# Side-chain changes in a minibinder against Skp

The target is the bacterial molecular chaperone Skp.

Target sequence: MSKVKTVFITTLFFFFSVASLYAEDVVKIGIVDLQKIFEESSAGKLVRSEINKKGKEMEADLKSKGGEIEELKKKLEREAAVMSREQRETKEREIEIKILDIKRLKGRYNDELLKLQNTKLESMKKDIFDVVQDMGKKGGYLLIIEKLGVLYSPNTIDVTEELIKQYNDRFAKQ

Starting minibinder: SPKFFLYYDQLFQLKEEAENGGDPDTIIQKLEFLLKQVKELGPSDEVDIFISMIESVIEKVRSR

Backbone model:
């Protein structure tokens, strides 16, 4: 084999070797929309229903107490002509204290709702993180990224619906 | 689809920021913007409850 043929074969073999060093494995990247998981999952729908139910009960209680005050105000107006100034002023102060009590109660109810919502949201975040970890490991993902920080991706790497299904399955087994 | 969980998380974060010594004027401005966004969801019992929660936090920040 001539020296020129030997150099050509050796050079071609070297290019094959260098080319294999630049070949990249296909990396698997997933994108998830956490807001969609919260809103569309079975657990998320249940949390919204629970907060709404408790909030309606609290609003009904406040409305009932407000109605009682309105009745007291109407009664005071009807009876004012037969009351002494001292009796009227005492009743007015009692009504004002009841108004302040309802305002305080409303504040307490809103604090309770916000704490409950945060507790439920934090629990869902923890469970979703565990599902993402399992899906990522089982699926051979390099990484899974929240959609909020992504300016562009093809829809084919969006795994949100699959994650919702796995999260719903986990929730149903509890 | 409604953005309830996003708005709930924003409300909680703003409440925590206020409790941790954040600037009350900036926090109230952000809370008022959140209130406007929630009102744009349209009328519902769930929206009314959320409006009440936001207004309660605004009142607490203003009173401190």
């Amino acid at each position: 084999m001539s020296k020129v043929k030997t150099v050509f074969i050796t050079t071609l073999f070297f290019f094959f070797s260098v080319a294999s060093l630049y070949a990249e494995d296909v990396v698997k990247i997933g994108i998830v929309d956490l807001q969609k998981i919260f809103e569309e999952s079975s657990a998320g729908k249940l949390v919204r229903s629970e907060i709404n139910k408790k909030g309606k009960e609290m609003e009904a209680d406040l409305k009932s107490k407000g109605g009682e005050i309105e009745e007291l105000k109407k009664k005071l107006e009807r009876e004012a002509a037969v009351m002494s100034r001292e009796q009227r002023e005492t009743k007015e102060r009692e009504i004002e204290i009841k108004i302040l009590d309802i305002k305080r109660l409303k504040g307490r109810y809103n604090d309770e709702l916000l704490k409950l919502q945060n507790t439920k949201l934090e629990s869902m975040k923890k469970d979703i993180f565990d599902v993402v970890q399992d899906m990522g490991k089982k699926g051979g993902y390099l990484l899974i990224i929240e959609k909020l920080g992504v300016l562009y991706s093809p829809n084919t790497i969006d795994v949100t619906e699959e994650l919702i299904k796995q999260y719903n399955d986990r929730f149903a087994k509890q | 689809s409604p953005k309830f969980f996003l708005y709930y998380d924003q409300l909680f974060q703003l409440k925590e920021e206020a409790e941790n010594g954040g600037d009350p004027d900036t926090i109230i401005q952000k809370l008022e913007f959140l209130l406007k966004q929630v009102k744009e969801l349209g009328p519902s019992d769930e929206v009314d409850i959320f409006i009440s929660m936001i207004e309660s936090v605004i009142e607490k920040v203003r009173s401190r």

All structures and binding effects described here are computed, and none is measured.

## K15L + E46I

The reference, meaning the best design so far, is initially the starting minibinder. Its K15, in helix 1, lies against target L114, while E46, in helix 3, forms a salt bridge with target R48. As far as predicted binding goes, K15L + E46I is detrimental.

The binder adopts a different pose, with I46 against target F38 and E39 and L15 only grazing L114. Losing the salt bridge may encourage the shift, but neither mutation is isolated. The reference stands.

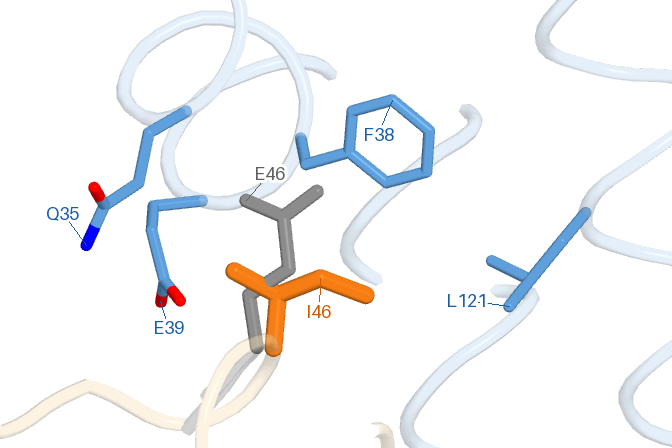
E46I near target Q35, F38, E39 and L121, with the old binder overlaid on the new pose (old side chain gray, new orange, target residues blue). Each close-up shows one of several predicted models, with close polar atoms joined by dashes; the text counts only contacts that most of the models share.

## F12M + K15M

Binder F12 rests on target L114 and N118, and K15 also meets L114. When F12M + K15M is compared with the reference, the predicted advantage goes to the reference.

M15 keeps its contact, but M12 only brushes its partners. Binder F4 also leaves target R48, and binder F5 leaves target G44 and V47. A flexible methionine may cover this surface less well than a broad ring, although either mutation could be responsible.

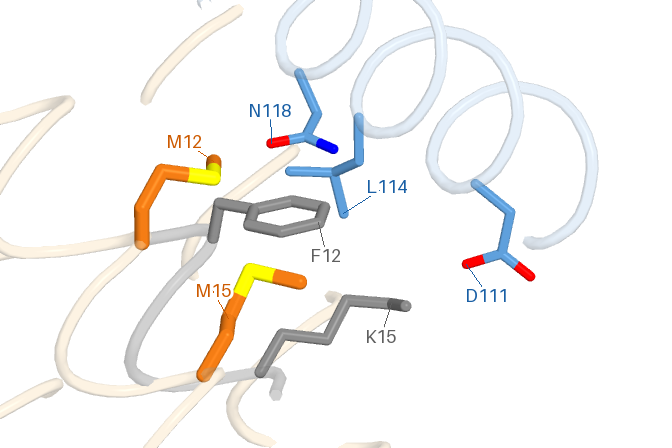
F12M + K15M beside target D111, L114 and N118.

## I49R

Binder I49, in helix 3, sits against target N52 and G55. After I49R, the binder is predicted to hold the target more tightly than the reference does.

R49 hydrogen-bonds to target N52, lies along G55 and L113, and forms a salt bridge with target E59, although binder D9 loses its bridge to target K125. Arginine probably suits this site because its long stem covers the helix surface while its charged tip reaches an acid. I49R is carried forward.

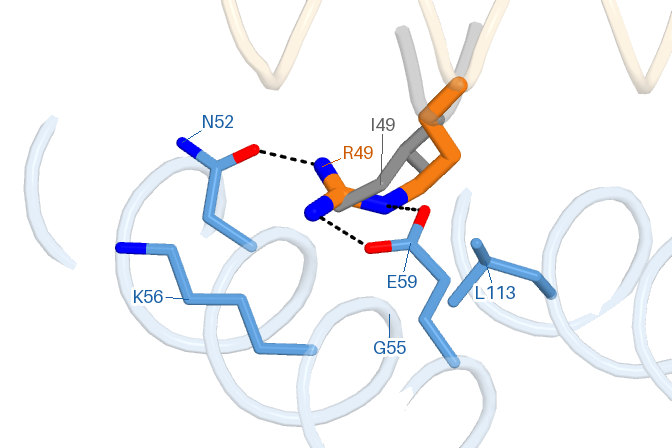
I49R among target N52, G55, K56, E59 and L113.

## L11P + R49M

Binder L11 touches target L114, and R49 bonds to target N52 and E59. With L11P + R49M, predicted affinity worsens greatly.

No reliable pose emerges, so the new contacts are unknown. Proline tends to disrupt a helix, and methionine cannot form a salt bridge. Either could account for the loss, and neither is kept.

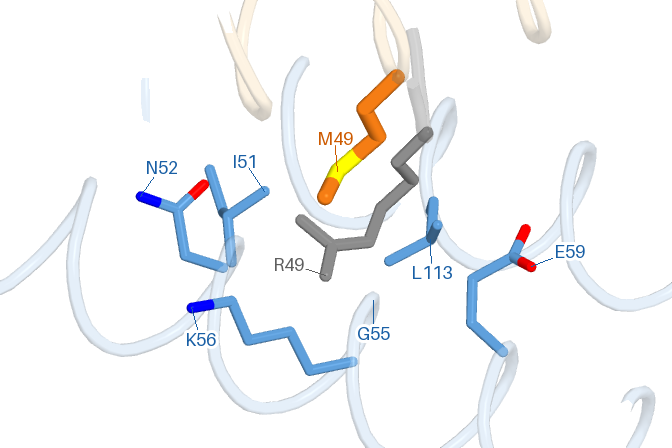
R49M with target I51, N52, G55, K56, E59 and L113.

## F5L

Binder F5, in helix 1, nestles among target F38, E39, G44, V47, Q117, L121 and M124, and its backbone hydrogen-bonds to E39. For binding, F5L is predicted to be detrimental.

L5 keeps target F38 and L121 and picks up L34 and Q35, but gives up the rest, including the backbone bond. Binder F4 loses its bond to E39 too. Leucine probably lacks the size and flat shape to fill this largely nonpolar pocket, so F5 stays.

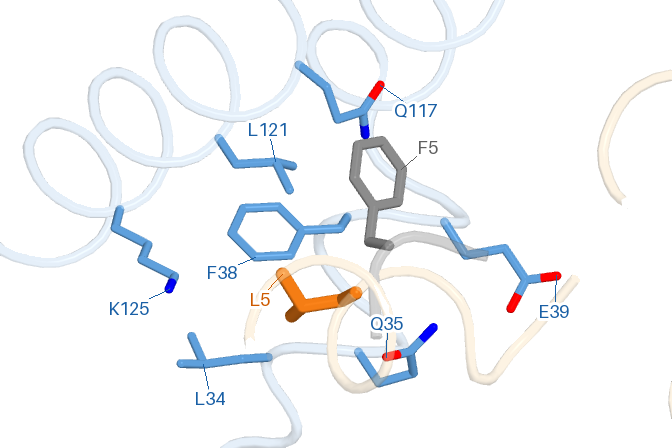
F5L amid target L34, Q35, F38, E39, Q117, L121 and K125.

## S56A

Binder S56, in helix 3, leans against target N110. Between S56A and the reference, the computed binding advantage lies with the variant.

A56 makes only slight contact with N110. Elsewhere, the backbone of binder S1 bonds to target R48, and binder R49 leaves target L113. These contacts do not clearly explain the gain, though alanine's greater helix propensity may contribute. S56A joins I49R in the reference.

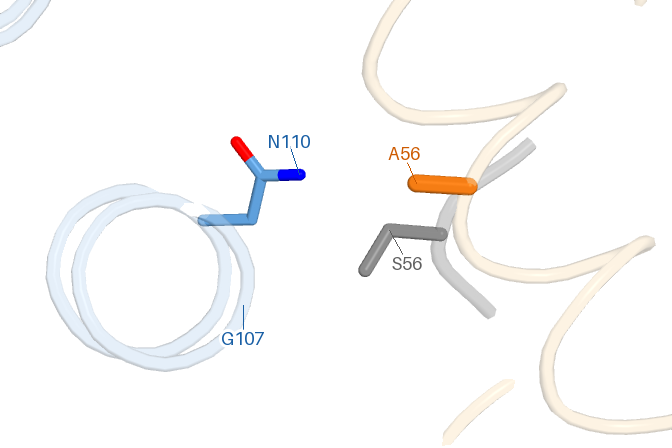
S56A opposite target G107 and N110.

## R49N

Binder R49 now lies along target G55 and E59, with its hydrogen bond to N52 and salt bridge to E59 intact. After R49N, the binder is expected to hold the target far more loosely than the reference does.

The complex cannot be modelled with confidence. Asparagine is polar but short and neutral, which suggests that hydrogen-bonding ability alone cannot replace arginine's reach and charge. R49 is retained.

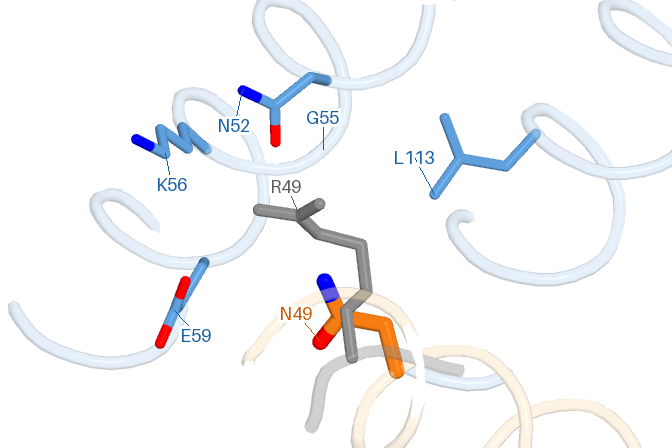
R49N with target N52, G55, K56, E59 and L113.

## S1E

Binder S1, in the N-terminal loop, hydrogen-bonds to target R48 through its backbone. With S1E, predicted affinity is roughly maintained.

E1 finds no lasting partner, while binder P2 settles against target E39. The terminal bond appears dispensable, perhaps because chain ends are mobile. The reference is unchanged.

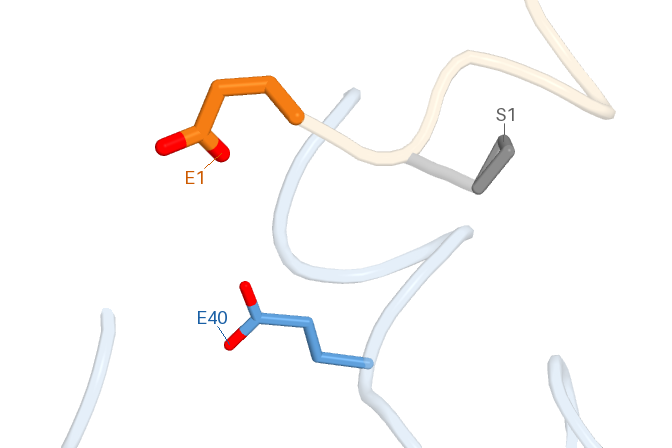
S1E near target E40, with the old binder overlaid on the new pose.

## L6N + F12L

In helix 1, binder L6 grazes target Q35 and E39, while F12 covers target L114, K115 and N118. In terms of predicted binding, L6N + F12L is strongly detrimental.

The variant has no dependable placement and is set aside. Leucine offers less surface than the ring it replaces, and asparagine may weaken the helix, but their effects cannot be separated.

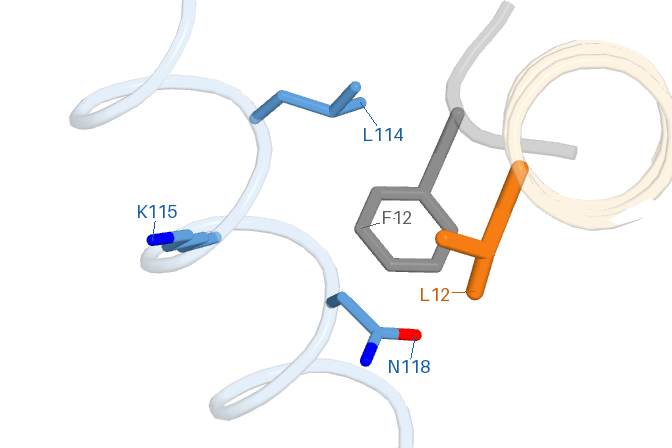
F12L with target L114, K115 and N118.

## P2S + K60R

Binder P2, in the opening loop, lightly touches target Q35 and E39. K60, in helix 3, makes only marginal contact with target D111. Set against the reference, P2S + K60R has the advantage in predicted binding.

S2 hydrogen-bonds to target E39 and R48, and R60 forms a salt bridge with D111. Serine supplies polar groups that proline lacks, and arginine's broad tip pairs well with a carboxylate. Either or both may produce the gain, and they are carried forward together.

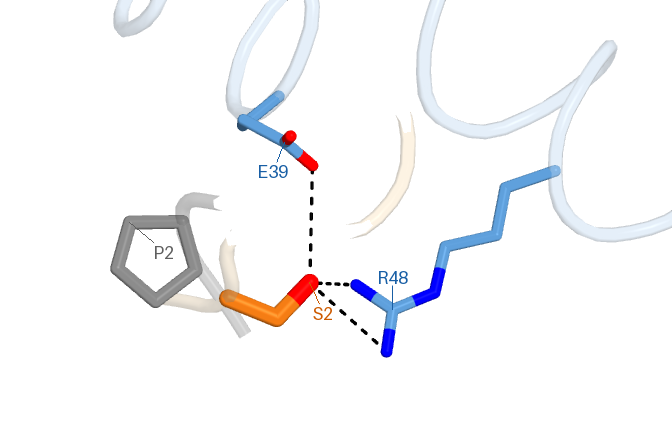
P2S beside target E39 and R48.

## Y8M

Binder Y8, in helix 1, contacts target I51, L114 and Q117. After Y8M, the binder is predicted to hold on about as tightly as the reference does.

M8 keeps L114 and Q117 but not I51, while binder F5 gains contact with target R48. A long nonpolar side chain seems sufficient here, without a ring or hydroxyl. The reference keeps Y8.

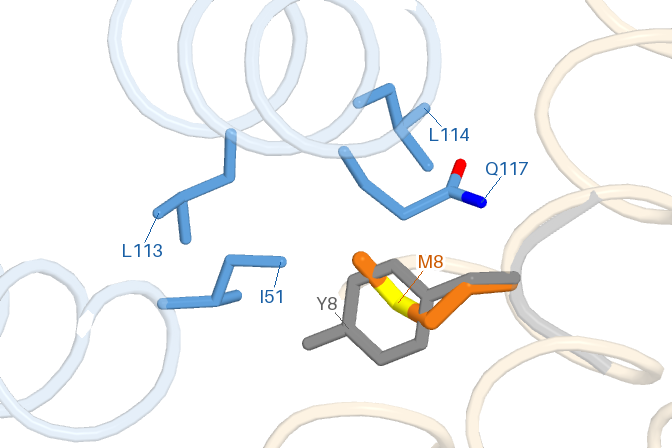
Y8M among target I51, L113, L114 and Q117.

## R49W + M53Q

Binder R49 spans target N52, G55 and E59. One helical turn along, M53 rests against target N110, L113 and L114. With R49W + M53Q, computed affinity falls sharply.

No trustworthy pose is found. The pair removes a positive charge and puts an amide where a nonpolar side chain met leucines, but this variant alone cannot show which matters. The reference stands.

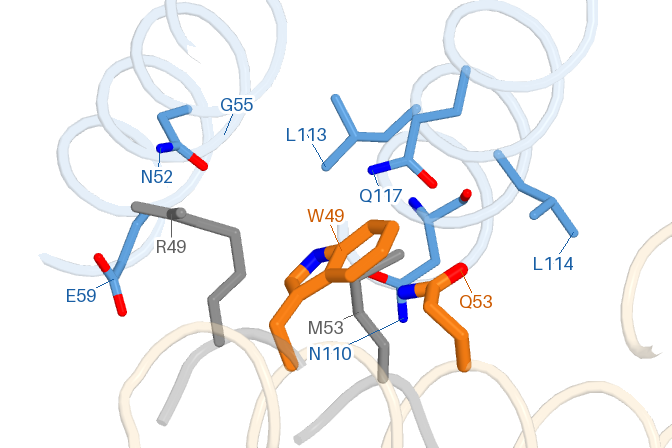
R49W + M53Q with target N52, G55, E59, N110, L113, L114 and Q117.

## F4R

Binder F4, in helix 1, lays its ring against target R48 and I51, and its backbone bonds to target E39. As far as modelled binding goes, F4R is highly detrimental.

R4 forms a salt bridge with E39 but brings its charge close to R48 and loses I51. Neighboring binder F5 loses its backbone bond to E39 and its contact with target G44 and V47. The new bridge apparently cannot offset the repulsion and lost packing, so F4 remains.

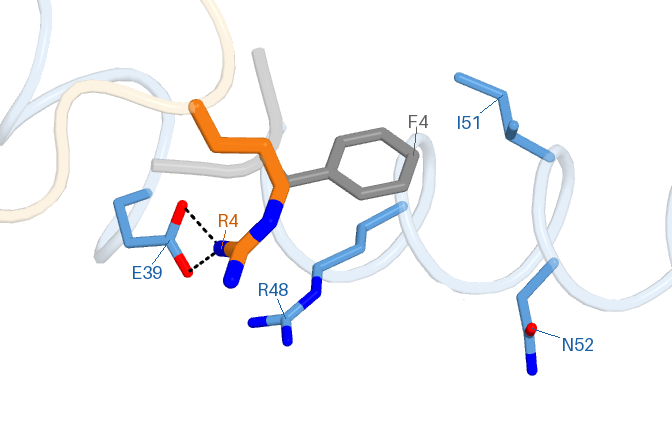
F4R among target E39, R48, I51 and N52.

## R49W

This mutation replaces only binder R49, the partner of target N52, G55 and E59. In the predicted comparison of R49W with the reference, the reference leads by a wide margin.

W49 lies against target M58, E59 and L113 and hydrogen-bonds to N110, but the salt bridge and the bond to N52 are gone. Bulk appears to be no substitute for arginine's charged tip. R49W is thus enough for a large loss without M53Q, and is dropped.

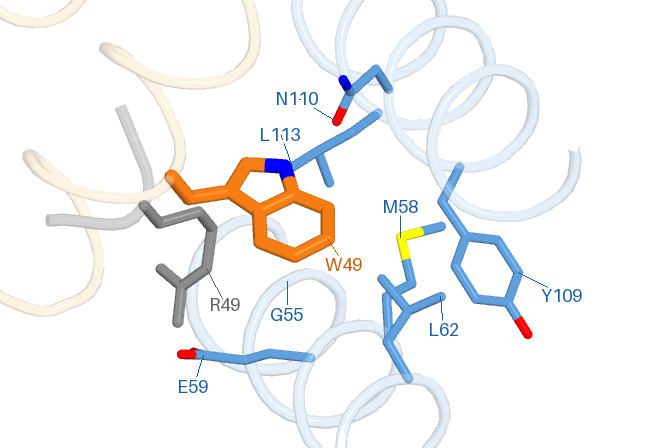
R49W amid target G55, M58, E59, L62, Y109, N110 and L113.

## M53Q

Here the only change is at binder M53, which covers target N110, L113 and L114. After M53Q, the binder's predicted hold is much looser than that of the reference.

Q53 keeps L113 and hydrogen-bonds to target Q117, but leaves N110 and L114. Binder S52 also loses its bond to target K106. Since glutamine and methionine are similar in length, the loss probably reflects polarity on a leucine-rich patch. Each half of R49W + M53Q is therefore costly alone, and M53 stays.

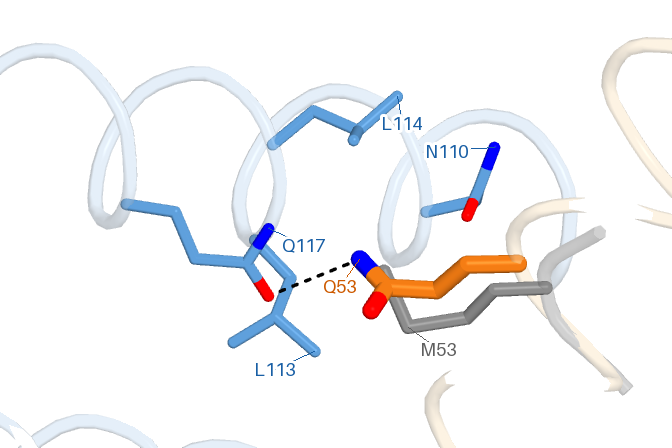
M53Q against target N110, L113, L114 and Q117.

## F5Y

Binder F5 occupies the pocket formed by target F38, E39, G44, V47, Q117, L121 and M124. With F5Y, predicted affinity is greatly reduced.

Y5 hydrogen-bonds to the backbone of target G44 but loses V47 and M124. The backbone bonds from binder positions 4 and 5 to E39 disappear, and binder F4 and Y8 both leave target I51. The added hydroxyl probably displaces the ring. Together with F5L, this suggests a pocket closely matched to phenylalanine, which is retained.

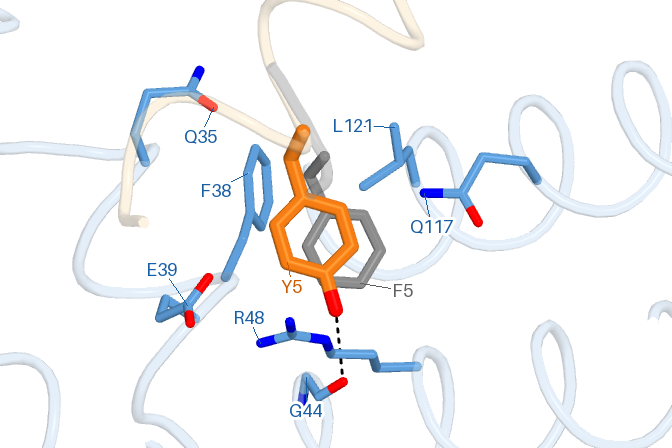
F5Y amid target Q35, F38, E39, G44, R48, Q117 and L121.

## L11T + E46S

Binder L11 contacts target L114, while E46 forms a salt bridge with target R48 and a hydrogen bond with target N52. For predicted binding, L11T + E46S is severely detrimental.

The binder cannot be placed reliably. Threonine offers less nonpolar surface than leucine, and serine lacks glutamate's charge and reach, so either could contribute. Neither mutation is adopted.

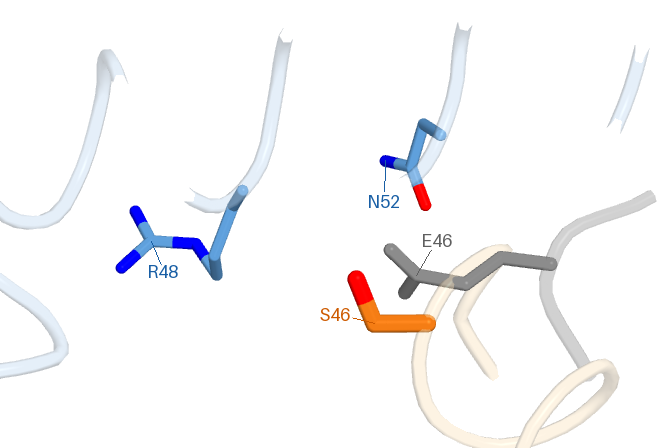
E46S with target R48 and N52.

## F4S

Binder F4 covers target R48 and I51 and bonds to target E39 through its backbone. Between F4S and the reference, computed binding heavily favors the reference.

S4 only skims E39 and R48. Binder Y8 loses target I51, and binder E46 loses target N52. Because serine adds no charge, this result and F4R together suggest that the ring's packing itself matters. F4S is not kept.

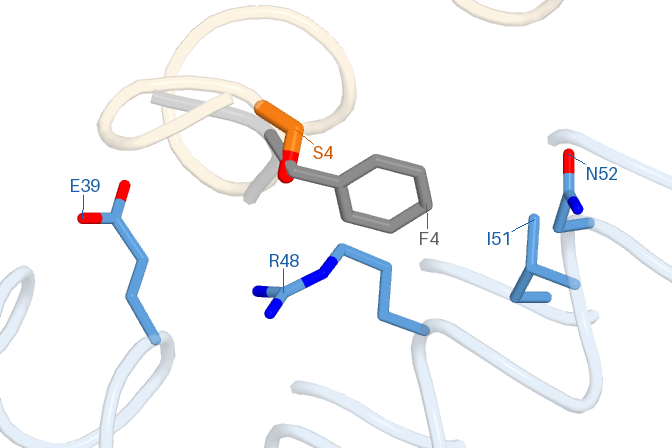
F4S among target E39, R48, I51 and N52.

## The resulting design

The best design carries P2S + I49R + S56A + K60R. It is predicted to bind far better than the starting minibinder, and its interface is modelled with confidence.

Final sequence: SSKFFLYYDQLFQLKEEAENGGDPDTIIQKLEFLLKQVKELGPSDEVDRFISMIEAVIERVRSR

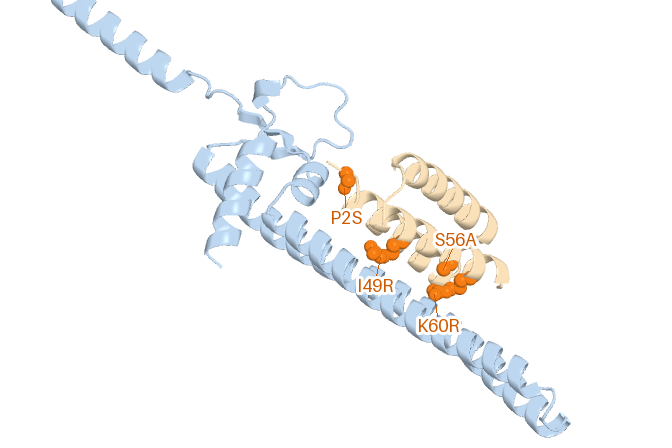
The whole final complex, with the target pale blue, the binder pale orange and the side chains that differ from the start as orange spheres.

## What Skp asks of a binder

In binder helix 1, the predictions favor phenylalanine at position 4, against target R48 and I51, and at position 5, in the pocket around target F38, V47, L121 and M124. Both also bond through their backbones to target E39. In helix 3, they favor arginine at 49, reaching target N52 and E59, and nonpolar methionine at 53, over target L113 and L114. Alanine is preferred to serine at 56.

Evidence elsewhere is less direct, because the mutations come in pairs. It supports keeping binder L11, F12 and K15 around target L114, and binder E46 opposite target R48. It also favors binder S2 and R60 together, as polar partners for target E39, R48 and D111. Position 1 tolerates glutamate, and position 8 tolerates methionine.

The changes to avoid, according to the predictions, are removing the ring at 4, shrinking or hydroxylating the ring at 5, giving up the long positive side chain at 49, and putting a polar amide at 53. A new hydrogen bond or salt bridge does not appear to repay the loss of well-fitted nonpolar packing on this target.